Interviewer: A tryptophan in a loop is the most distinctive residue of this site, which also takes in helical surface. The target is an MbcA/ParS/Xre antitoxin family protein from Pectobacterium, and the binder is an antibody Fv.

Target sequence: MLSQVGNAAYAIEQAVALCEGDVSLAERWLSEPNRALEWKTPAEMLSSQSGIDEVLRLIKQLQHGVYR

Starting design: VH: QVELVQSGAEVKKPGESLKISCKGSGYTSNKQWIGWVRQAPGKGLEWMGEISLDDSEIEYSPSFQGQVTISADKSISTAYLQWSSLKASDTAMYYCARPFFNFNGFEYWGQGTLVTVSS VL: DIALTQPASVSGSPGQSITISCTGTSSDVGEYVGLSWYQQHPGKAPKLMIYEVNKRPSGVSNRFSGSKSGNTASLTISGLQAEDEADYYCSSYIKSVKERVFGGGTKLTVL

This is the structural model for those sequences.
């Protein structure tokens, strides 16, 4: 794993990639309560390594469904 | 391009069964909750329930629990709303809707399926 | 018995501002997850205008704004136009009972 600071930055980069480079949409996604995170925001999850890992796992799940 | 395409309008008699569909296309189609919303003529929007296409978990409004069946086929990104025995009071417009990326809010809506139940 | 209460109708003239209220019956504001507003023109599907109390989706005019104080949310439409004449619904997810609720709807008339 990257350092916690680098790991959070990587999660943010992956959120931007999830949104196909749309930074405004990525900011929206990061700041909004998410049902898959028990209604916590992805951004608040990034304050711990376990939260970062959960966010990255969620991004991977969503990217798998985005291929269409 | 997220789209939700619903099956066509239905004219039915009381006591008949019916299954209507909502097919999603575009992003994350197998990971999202799809909700069903009813609107009786001249009335407001009523949430009926929603289903996760990821694991088929279902949440029903208490008002509709036992009155309809919500189901899905994840392999074709489709949710269903089903009645075993229609009543005249089931006459309504039925919308499917879903969020974007598990947001809380229905950002995308189907075009609606008008169901008319009369003798 | 958790609900969202809206006035049945509001009216305004072109160019004015109007506000539509949406009041939750539960005093526990943490119960509500998000608060969204939908616009519905006759014969059309609803359209999301505001999410998470005060945010606009891409493509929604900045004439639409949202706010909240206590258990009451408000949708404000400034610079009222004829095309704003529609039904407006608020909605929220209720965390403890895992239910989504809509308000009863408000008919906006532009005179």
């Amino acid at each position: 794993m990257l350092s916690q600071v680098g790991n959070a930055a990587y999660a943010i980069e992956q959120a931007v990639a999830l949104c196909e480079g749309d930074v405004s949409l990525a900011e929206r996604w990061l700041s909004e309560p998410n049902r898959a995170l028990e209604w916590k925001t992805p951004a608040e999850m990034l304050s711990s390594q376990s939260g970062i890992d959960e966010v990255l796992r969620l991004i991977k799940q969503l990217q798998h469904g985005v291929y269409r | 391009q997220v789209e939700l395409v619903q099956s066509g309008a239905e004219v039915k008699k009381p006591g008949e069964s019916l299954k209507i569909s909502c097919k999603g296309s575009g992003y994350t189609s197998n990971k999202q909750w799809i909700g069903w919303v009813r609107q009786a003529p001249g009335k407001g929007l009523e949430w009926m329930g929603e289903i996760s296409l990821d694991d088929s978990e279902i949440e029903y409004s208490p008002s509709f629990q036992g009155q309809v069946t919500i189901s899905a086929d994840k392999s074709i990104s489709t949710a269903y709303l089903q009645w075993s025995s229609l009543k005249a009071s089931d006459t309504a417009m039925y919308y499917c809707a879903r969020p974007f990326f598990n947001f809380n809010g229905f950002e995308y809506w189907g075009q609606g399926t008008l169901v008319t139940v009369s003798s | 018995d958790i609900a969202l209460t809206q006035p049945a109708s509001v009216s305004g003239s072109p160019g004015q501002s109007i506000t539509i209220s949406c009041t939750g019956t539960s005093s526990d504001v943490g119960e509500y997850v998000g608060l969204s507003w939908y616009q519905q023109h006759p014969g059309k599907a609803p359209k999301l205008m505001i999410y998470e109390v005060n945010k606009r989706p891409s493509g929604v005019s900045n004439r639409f704004s949202g706010s909240k104080s206590g258990n009451t949310a408000s949708l404000t439409i400034s610079g009222l136009q004829a095309e704003d004449e529609a039904d407006y619904y608020c909605s929220s997810y209720i965390k403890s009972v895992k239910e989504r609720v809509f308000g009863g709807g408000t008919k906006l008339t532009v005179l």

How should we read the trials?

Designer: Every structure here is a prediction, and every statement about binding is inferred from those structures without measurement. H: and L: mark the antibody's heavy and light chains, while target residues have no prefix. Numbering is sequential along each chain. Each trial mutates the best design so far, the template, and is compared with it.

Interviewer: The first trial is H:S29T/H:N30F/L:Y51W, in CDR-H1 and the light framework. What do the original residues touch?

Designer: The starting design has no reliable placement on the target, so its contacts are unknown. The combination is predicted to be neutral, and the template stays. The larger side chains leave the placement unresolved.

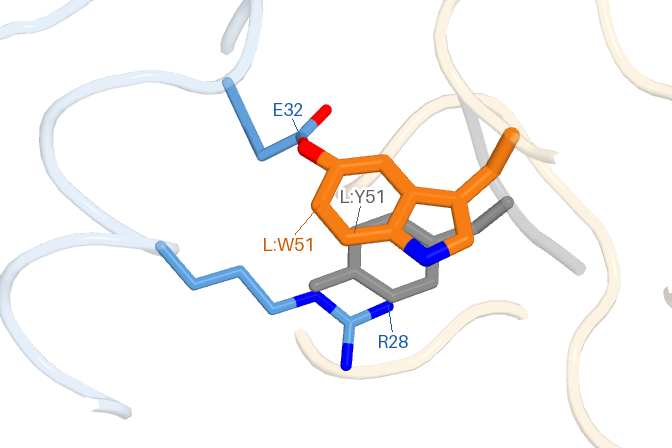
L:Y51W is shown with target R28 and E32, with the old side chain gray, the new one orange and target residues blue. Only one of the repeated predictions is pictured each time, with dashes for its possible hydrogen bonds; some don't hold up in repeat predictions, and the text doesn't count them.

Interviewer: What about H:E107D, in CDR-H3?

Designer: Predicted affinity is lower. Aspartate keeps the charge on a shorter side chain, so reach may matter, though the model is too uncertain to identify a partner.

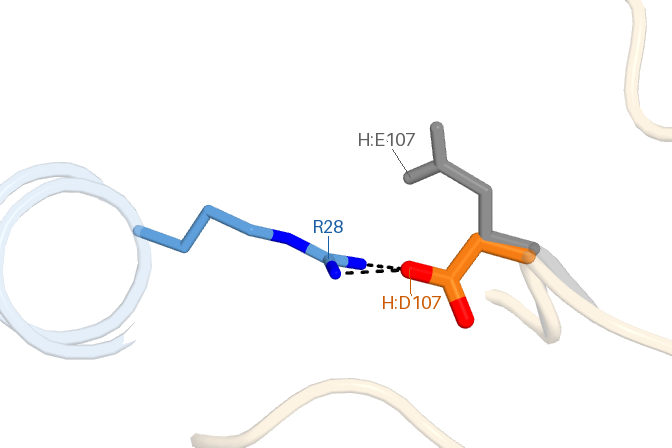
H:E107D appears with target R28, the old binder laid onto the new pose.

Interviewer: How does H:F100T/H:E107Q/L:K95S fare?

Designer: It removes an aromatic ring and an acid from CDR-H3, and a positive charge from CDR-L3. The calculation disfavors it. With the docking still unsettled, no single mutation can be blamed.

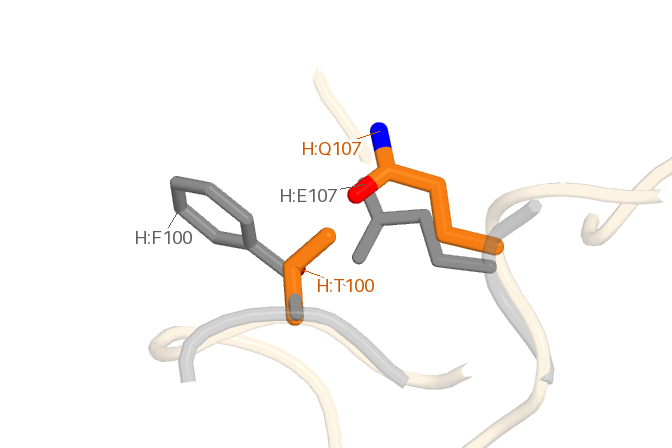
H:F100T/H:E107Q is shown with the old binder laid onto the new pose and no target residue close enough to draw.

Interviewer: And H:E59L, in CDR-H2?

Designer: An acid becomes a hydrophobic side chain of similar size, and the modelled interaction gets weaker. The charge may be useful, but there are no dependable contacts to confirm that.

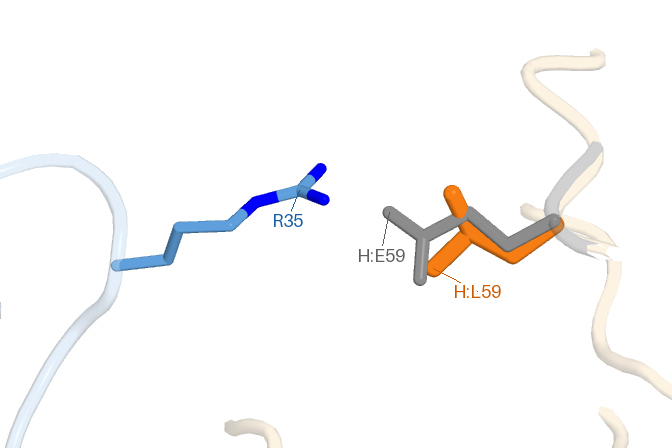
H:E59L appears with target R35, the old binder overlaid on the new pose.

Interviewer: Back in CDR-H3, what does H:N102L do?

Designer: Trading the polar amide for a branched hydrocarbon is predicted to be deleterious. The complex remains ill defined and offers no explanation.

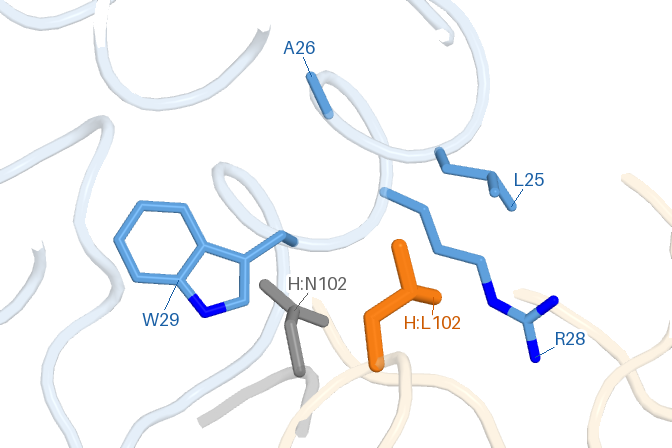
H:N102L is drawn with target L25, R28 and W29, the old binder laid onto the new pose.

Interviewer: H:K31L/H:N102W puts tryptophan there and removes a CDR-H1 charge. What follows?

Designer: Predicted affinity falls below the template's. The extra hydrophobic surface brings no definite binding mode, and the two effects cannot be separated.

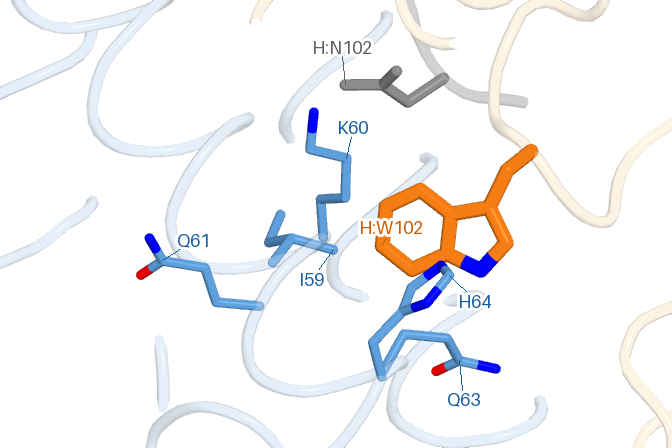
H:N102W appears with target K60, Q61 and H64, the old binder overlaid on the new pose.

Interviewer: And H:N102H/L:K95L?

Designer: This places a polar ring in CDR-H3 and an uncharged side chain in CDR-L3. The pair is disfavored by the calculation, for reasons the uncertain structure does not reveal.

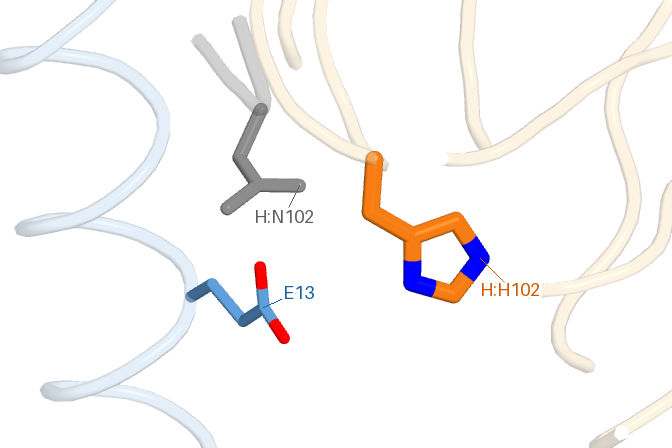
H:N102H is drawn with target E13, the old binder laid onto the new pose.

Interviewer: What happens with H:E50D/H:F101W/L:V33A?

Designer: A CDR-H2 acid shortens, a CDR-H3 ring grows and a CDR-L1 side chain shrinks. The modelled interaction gets weaker. Any of them could be responsible, and there is no trustworthy interface to inspect.

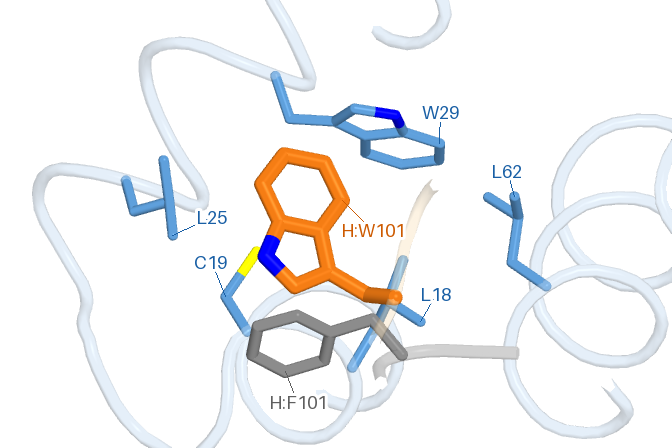
H:F101W appears among target L18, C19, L25, W29 and L62, the old binder overlaid on the new pose.

Interviewer: L:K55E reverses a charge in CDR-L2. What is the result?

Designer: The reversal is predicted to be deleterious, with no clear structural cause. The starting design is still the template.

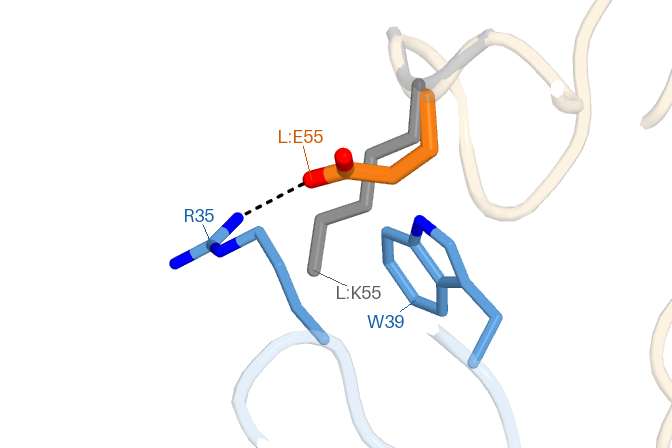
L:K55E is shown with target R35 and W39, the old binder laid onto the new pose.

Interviewer: What about H:N104P, in CDR-H3?

Designer: The asparagine has no contacts that can be assigned. With proline, predicted affinity is far higher, and this variant becomes the template. The antibody now takes a definite position, with H:P104 against target P33 and W39. Proline restricts the backbone and its ring packs well on aromatic faces, so it probably both shapes the loop and supplies a fitting surface.

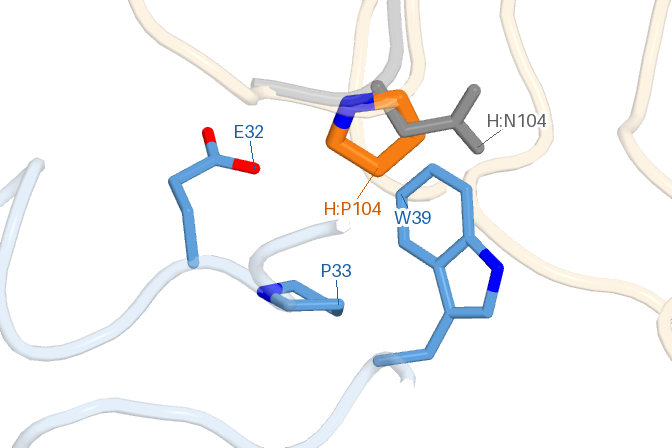
H:N104P is shown with target E32, P33 and W39.

Interviewer: Next is H:Y27E/H:F103G. What are those rings doing beforehand?

Designer: H:Y27 in CDR-H1 rests on target V66, and H:F103 in CDR-H3 lies across R28, W29 and E32. The modelled interaction gets stronger, so both mutations carry forward.

H:E27 sits near the like charge of target E20, and H:G103 only grazes P33 and W39. However, H:F100 gains packing on R28 and W29, and H:P104 on E32, while L:Y51 loses its hydrogen bond to R28. Removing the H:F103 ring may let its neighbors settle onto the target, although this trial does not isolate that effect.

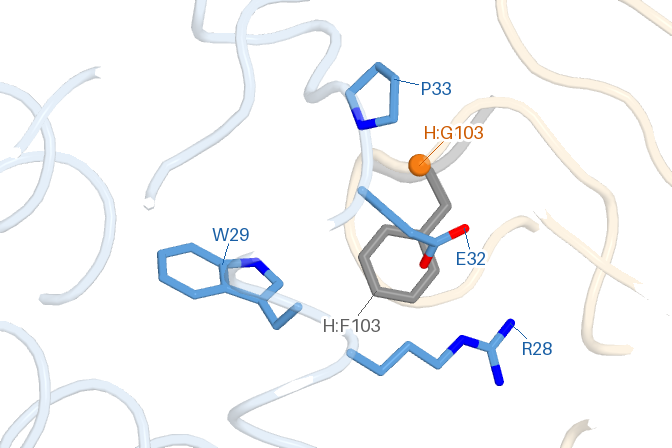
H:F103G is shown with target R28, W29, E32 and P33.

Interviewer: What does H:G103K do on its own?

Designer: It replaces the glycine and its faint contact with target P33 and W39. Predicted affinity is far lower. The lysine packs against R28, W29 and E32 and forms a salt bridge with E32. The H:F101 backbone gains hydrogen bonds to W29 and N34, and L:Y51 regains its bond to R28.

Yet the new positive charge lies close to R28, and H:F100 loses its packing there. Repulsion and displacement probably outweigh the added bonds.

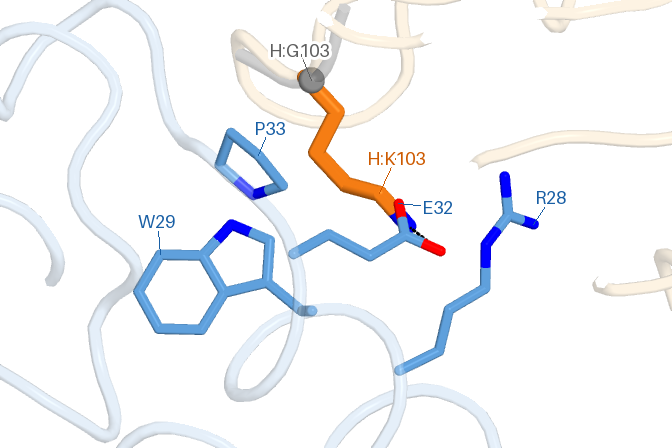
H:G103K is shown with target R28, W29, E32 and P33.

Interviewer: How about H:E27Y/H:I58T/L:I94V?

Designer: H:E27 is near target E20, while the isoleucines, in CDR-H2 and CDR-L3, make no lasting contact. The set is predicted to be neutral and is not kept. The tyrosine merely brushes G65, and the other new residues still do not engage. This suggests that the earlier gain owes little to H:Y27E.

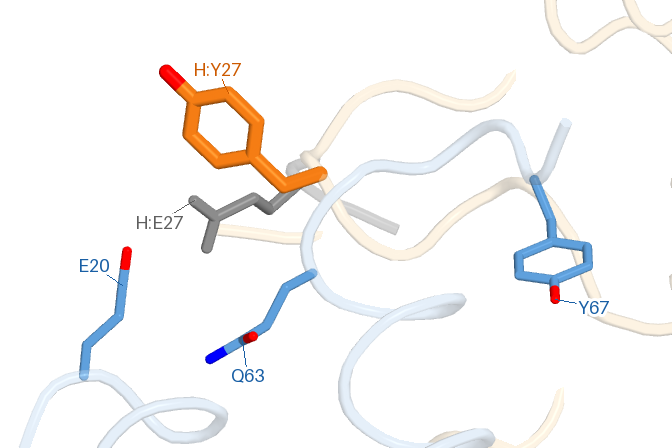
H:E27Y is shown with target E20, Q63 and Y67.

Interviewer: And H:T28N/H:G103F?

Designer: H:T28 in CDR-H1 leans on target L62, and the glycine skims P33 and W39. The calculation disfavors this pair. H:N28 hydrogen bonds to the L62 backbone, and H:F103 again covers R28, W29 and E32. H:N102 gains packing on R35 and L:Y51 bonds to R28, but H:F100 loses R28 and W29, and H:P104 loses E32.

That undoes the earlier rearrangement and fits the idea that a large side chain at H:103 competes with its neighbors. H:T28N may also contribute.

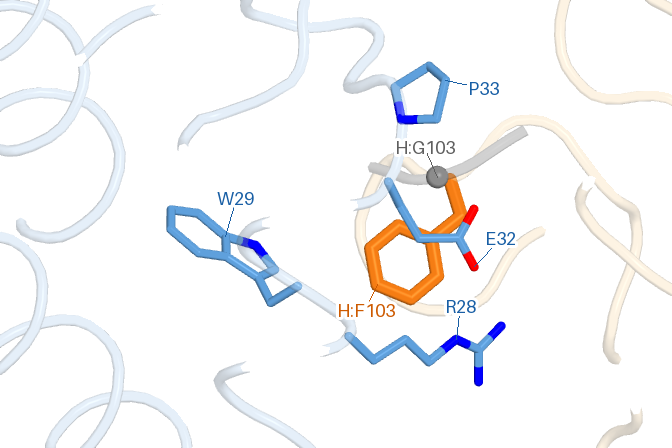
H:G103F is shown with target R28, W29, E32 and P33.

Interviewer: H:E27Y/H:K31Y puts two tyrosines into CDR-H1. What changes?

Designer: Beforehand, the glutamate is near target E20 and the lysine lightly touches Q61, L62, H64 and G65. Predicted affinity is about the same, so the template stands. H:Y27 packs against L18 and E20, H:Y31 against H64 and G65, and H:F101 reaches C19. The contacts do not explain why this added packing brings no gain.

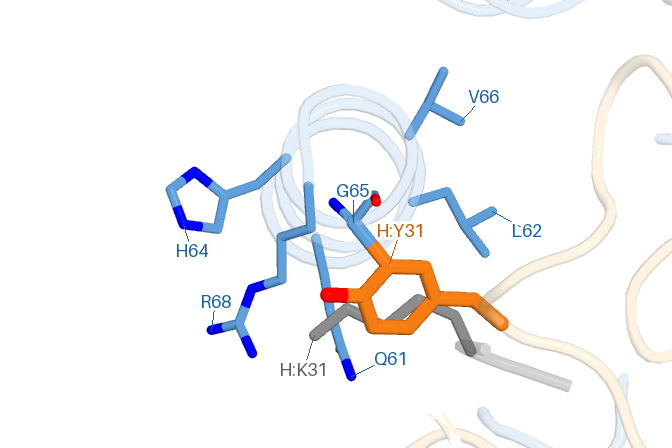
H:K31Y is shown with target Q61, L62, H64 and G65.

Interviewer: What about H:T28K/L:Y51D?

Designer: The threonine contacts target L62, and the framework tyrosine lies against R28 and E32. The modelled interaction is essentially unchanged, and neither mutation is kept. H:K28 scarcely reaches L62 and H64, while L:D51 meets E32 despite their like charges. H:F100 exchanges R28 for C19, H:P104 loses W39, and the H:F101 backbone gains hydrogen bonds to W29 and N34. Gains and losses may roughly cancel.

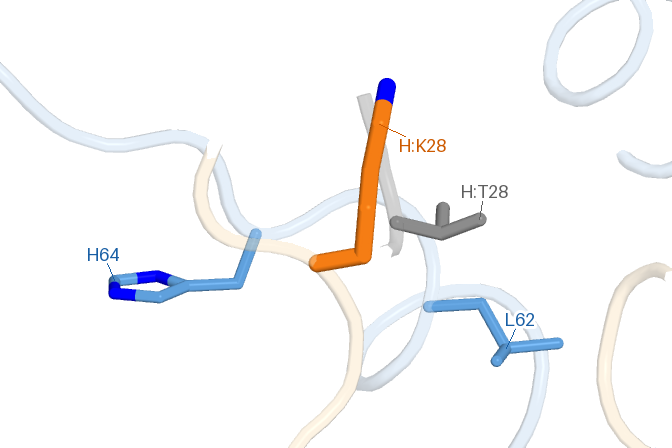
H:T28K is shown with target L62 and H64.

Interviewer: How does H:E59R/H:F101W/H:P104Y compare?

Designer: In the template, H:E59 forms a salt bridge with target R35, H:F101 nestles against L18, W29 and L62, and H:P104 meets E32 and W39. The combination is predicted to be strongly deleterious, and the antibody no longer docks reliably. Arginine could repel R35, tryptophan could crowd the hydrophobic patch, and tyrosine gives up proline's backbone restraint. Their separate shares are unknown.

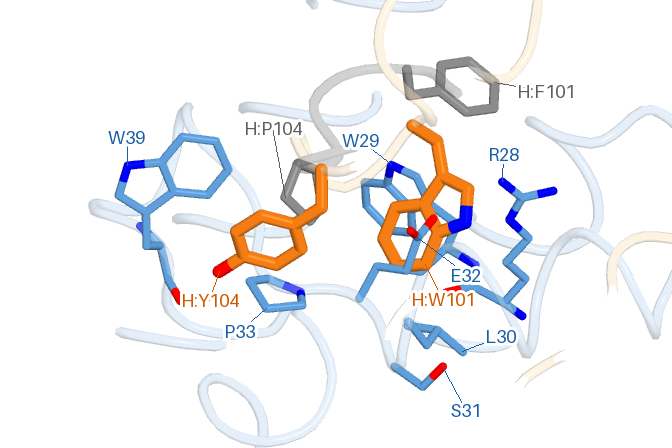
H:F101W/H:P104Y appears with target W29, E32, P33 and W39, the variant laid onto the earlier design's pose.

Interviewer: And H:N102M/H:G105S/L:P57L?

Designer: H:N102 makes a backbone-to-backbone hydrogen bond with target R35. H:G105, also in CDR-H3, has no persistent contact, and L:P57 in CDR-L2 just grazes R28. This set is predicted to be beneficial and becomes the template.

H:M102 keeps the backbone bond and adds packing on R35 and A36, while the other two positions engage no more than before. H:K31 gains contact with L58, and the H:F101 backbone bonds to W29 and N34, although those bonds also appear in variants that bring no gain.

Flexible, unbranched methionine may fit along the target loop. Variants with leucine, tryptophan or histidine at H:102 are disfavored, but they come from a template without a settled placement, so the comparison is loose. No trial isolates the methionine.

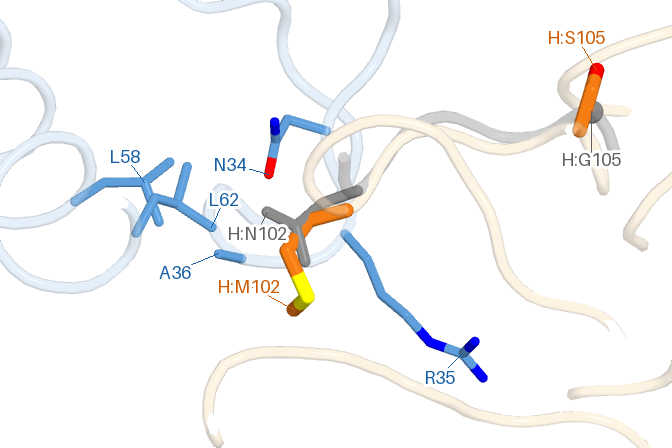
H:N102M/H:G105S is shown with target N34, R35, A36, L58 and L62.

Interviewer: Which design is best overall?

Designer: This last template, which carries H:Y27E/H:N102M/H:F103G/H:N104P/H:G105S/L:P57L. Its predicted affinity is far higher than the starting design's, and its interface is modelled with confidence.

Final design: VH: QVELVQSGAEVKKPGESLKISCKGSGETSNKQWIGWVRQAPGKGLEWMGEISLDDSEIEYSPSFQGQVTISADKSISTAYLQWSSLKASDTAMYYCARPFFMGPSFEYWGQGTLVTVSS VL: DIALTQPASVSGSPGQSITISCTGTSSDVGEYVGLSWYQQHPGKAPKLMIYEVNKRLSGVSNRFSGSKSGNTASLTISGLQAEDEADYYCSSYIKSVKERVFGGGTKLTVL

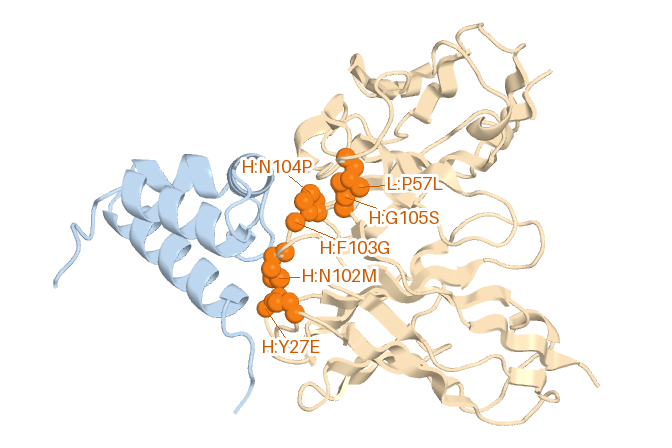
The whole final complex shows the target in pale blue, the binder in pale orange and the side chains that differ from the start as orange spheres.

Interviewer: What does this target want from a binder?

Designer: The predictions favor an interface built around CDR-H3. The clearest preference is proline at H:104, against target E32 and W39, with glycine at H:103 apparently leaving room for its neighbors. Phenylalanines cover the helical surface, H:F100 on L25, R28 and W29, and H:F101 on L18, W29 and L62. H:M102 adds flexible packing and a backbone bond at R35.

The favored design also meets the target's arginines with glutamates: H:E50 and H:E59 pair with R35, and H:E107 with R28. Every variant that shortens, neutralizes or reverses one of these acids is disfavored, though several carry other mutations. Around this core, H:W33 rests on R35, H:S29 and H:K31 engage Q61, and L:V33, L:Y93 and L:K95 gather around W39. H:27 appears tolerant of different side chains.

The calculations argue against bulk or positive charge at H:103, against giving up the proline or those glutamates, and more tentatively against tryptophan at H:101. They favor added packing that leaves the existing CDR-H3 contacts in place.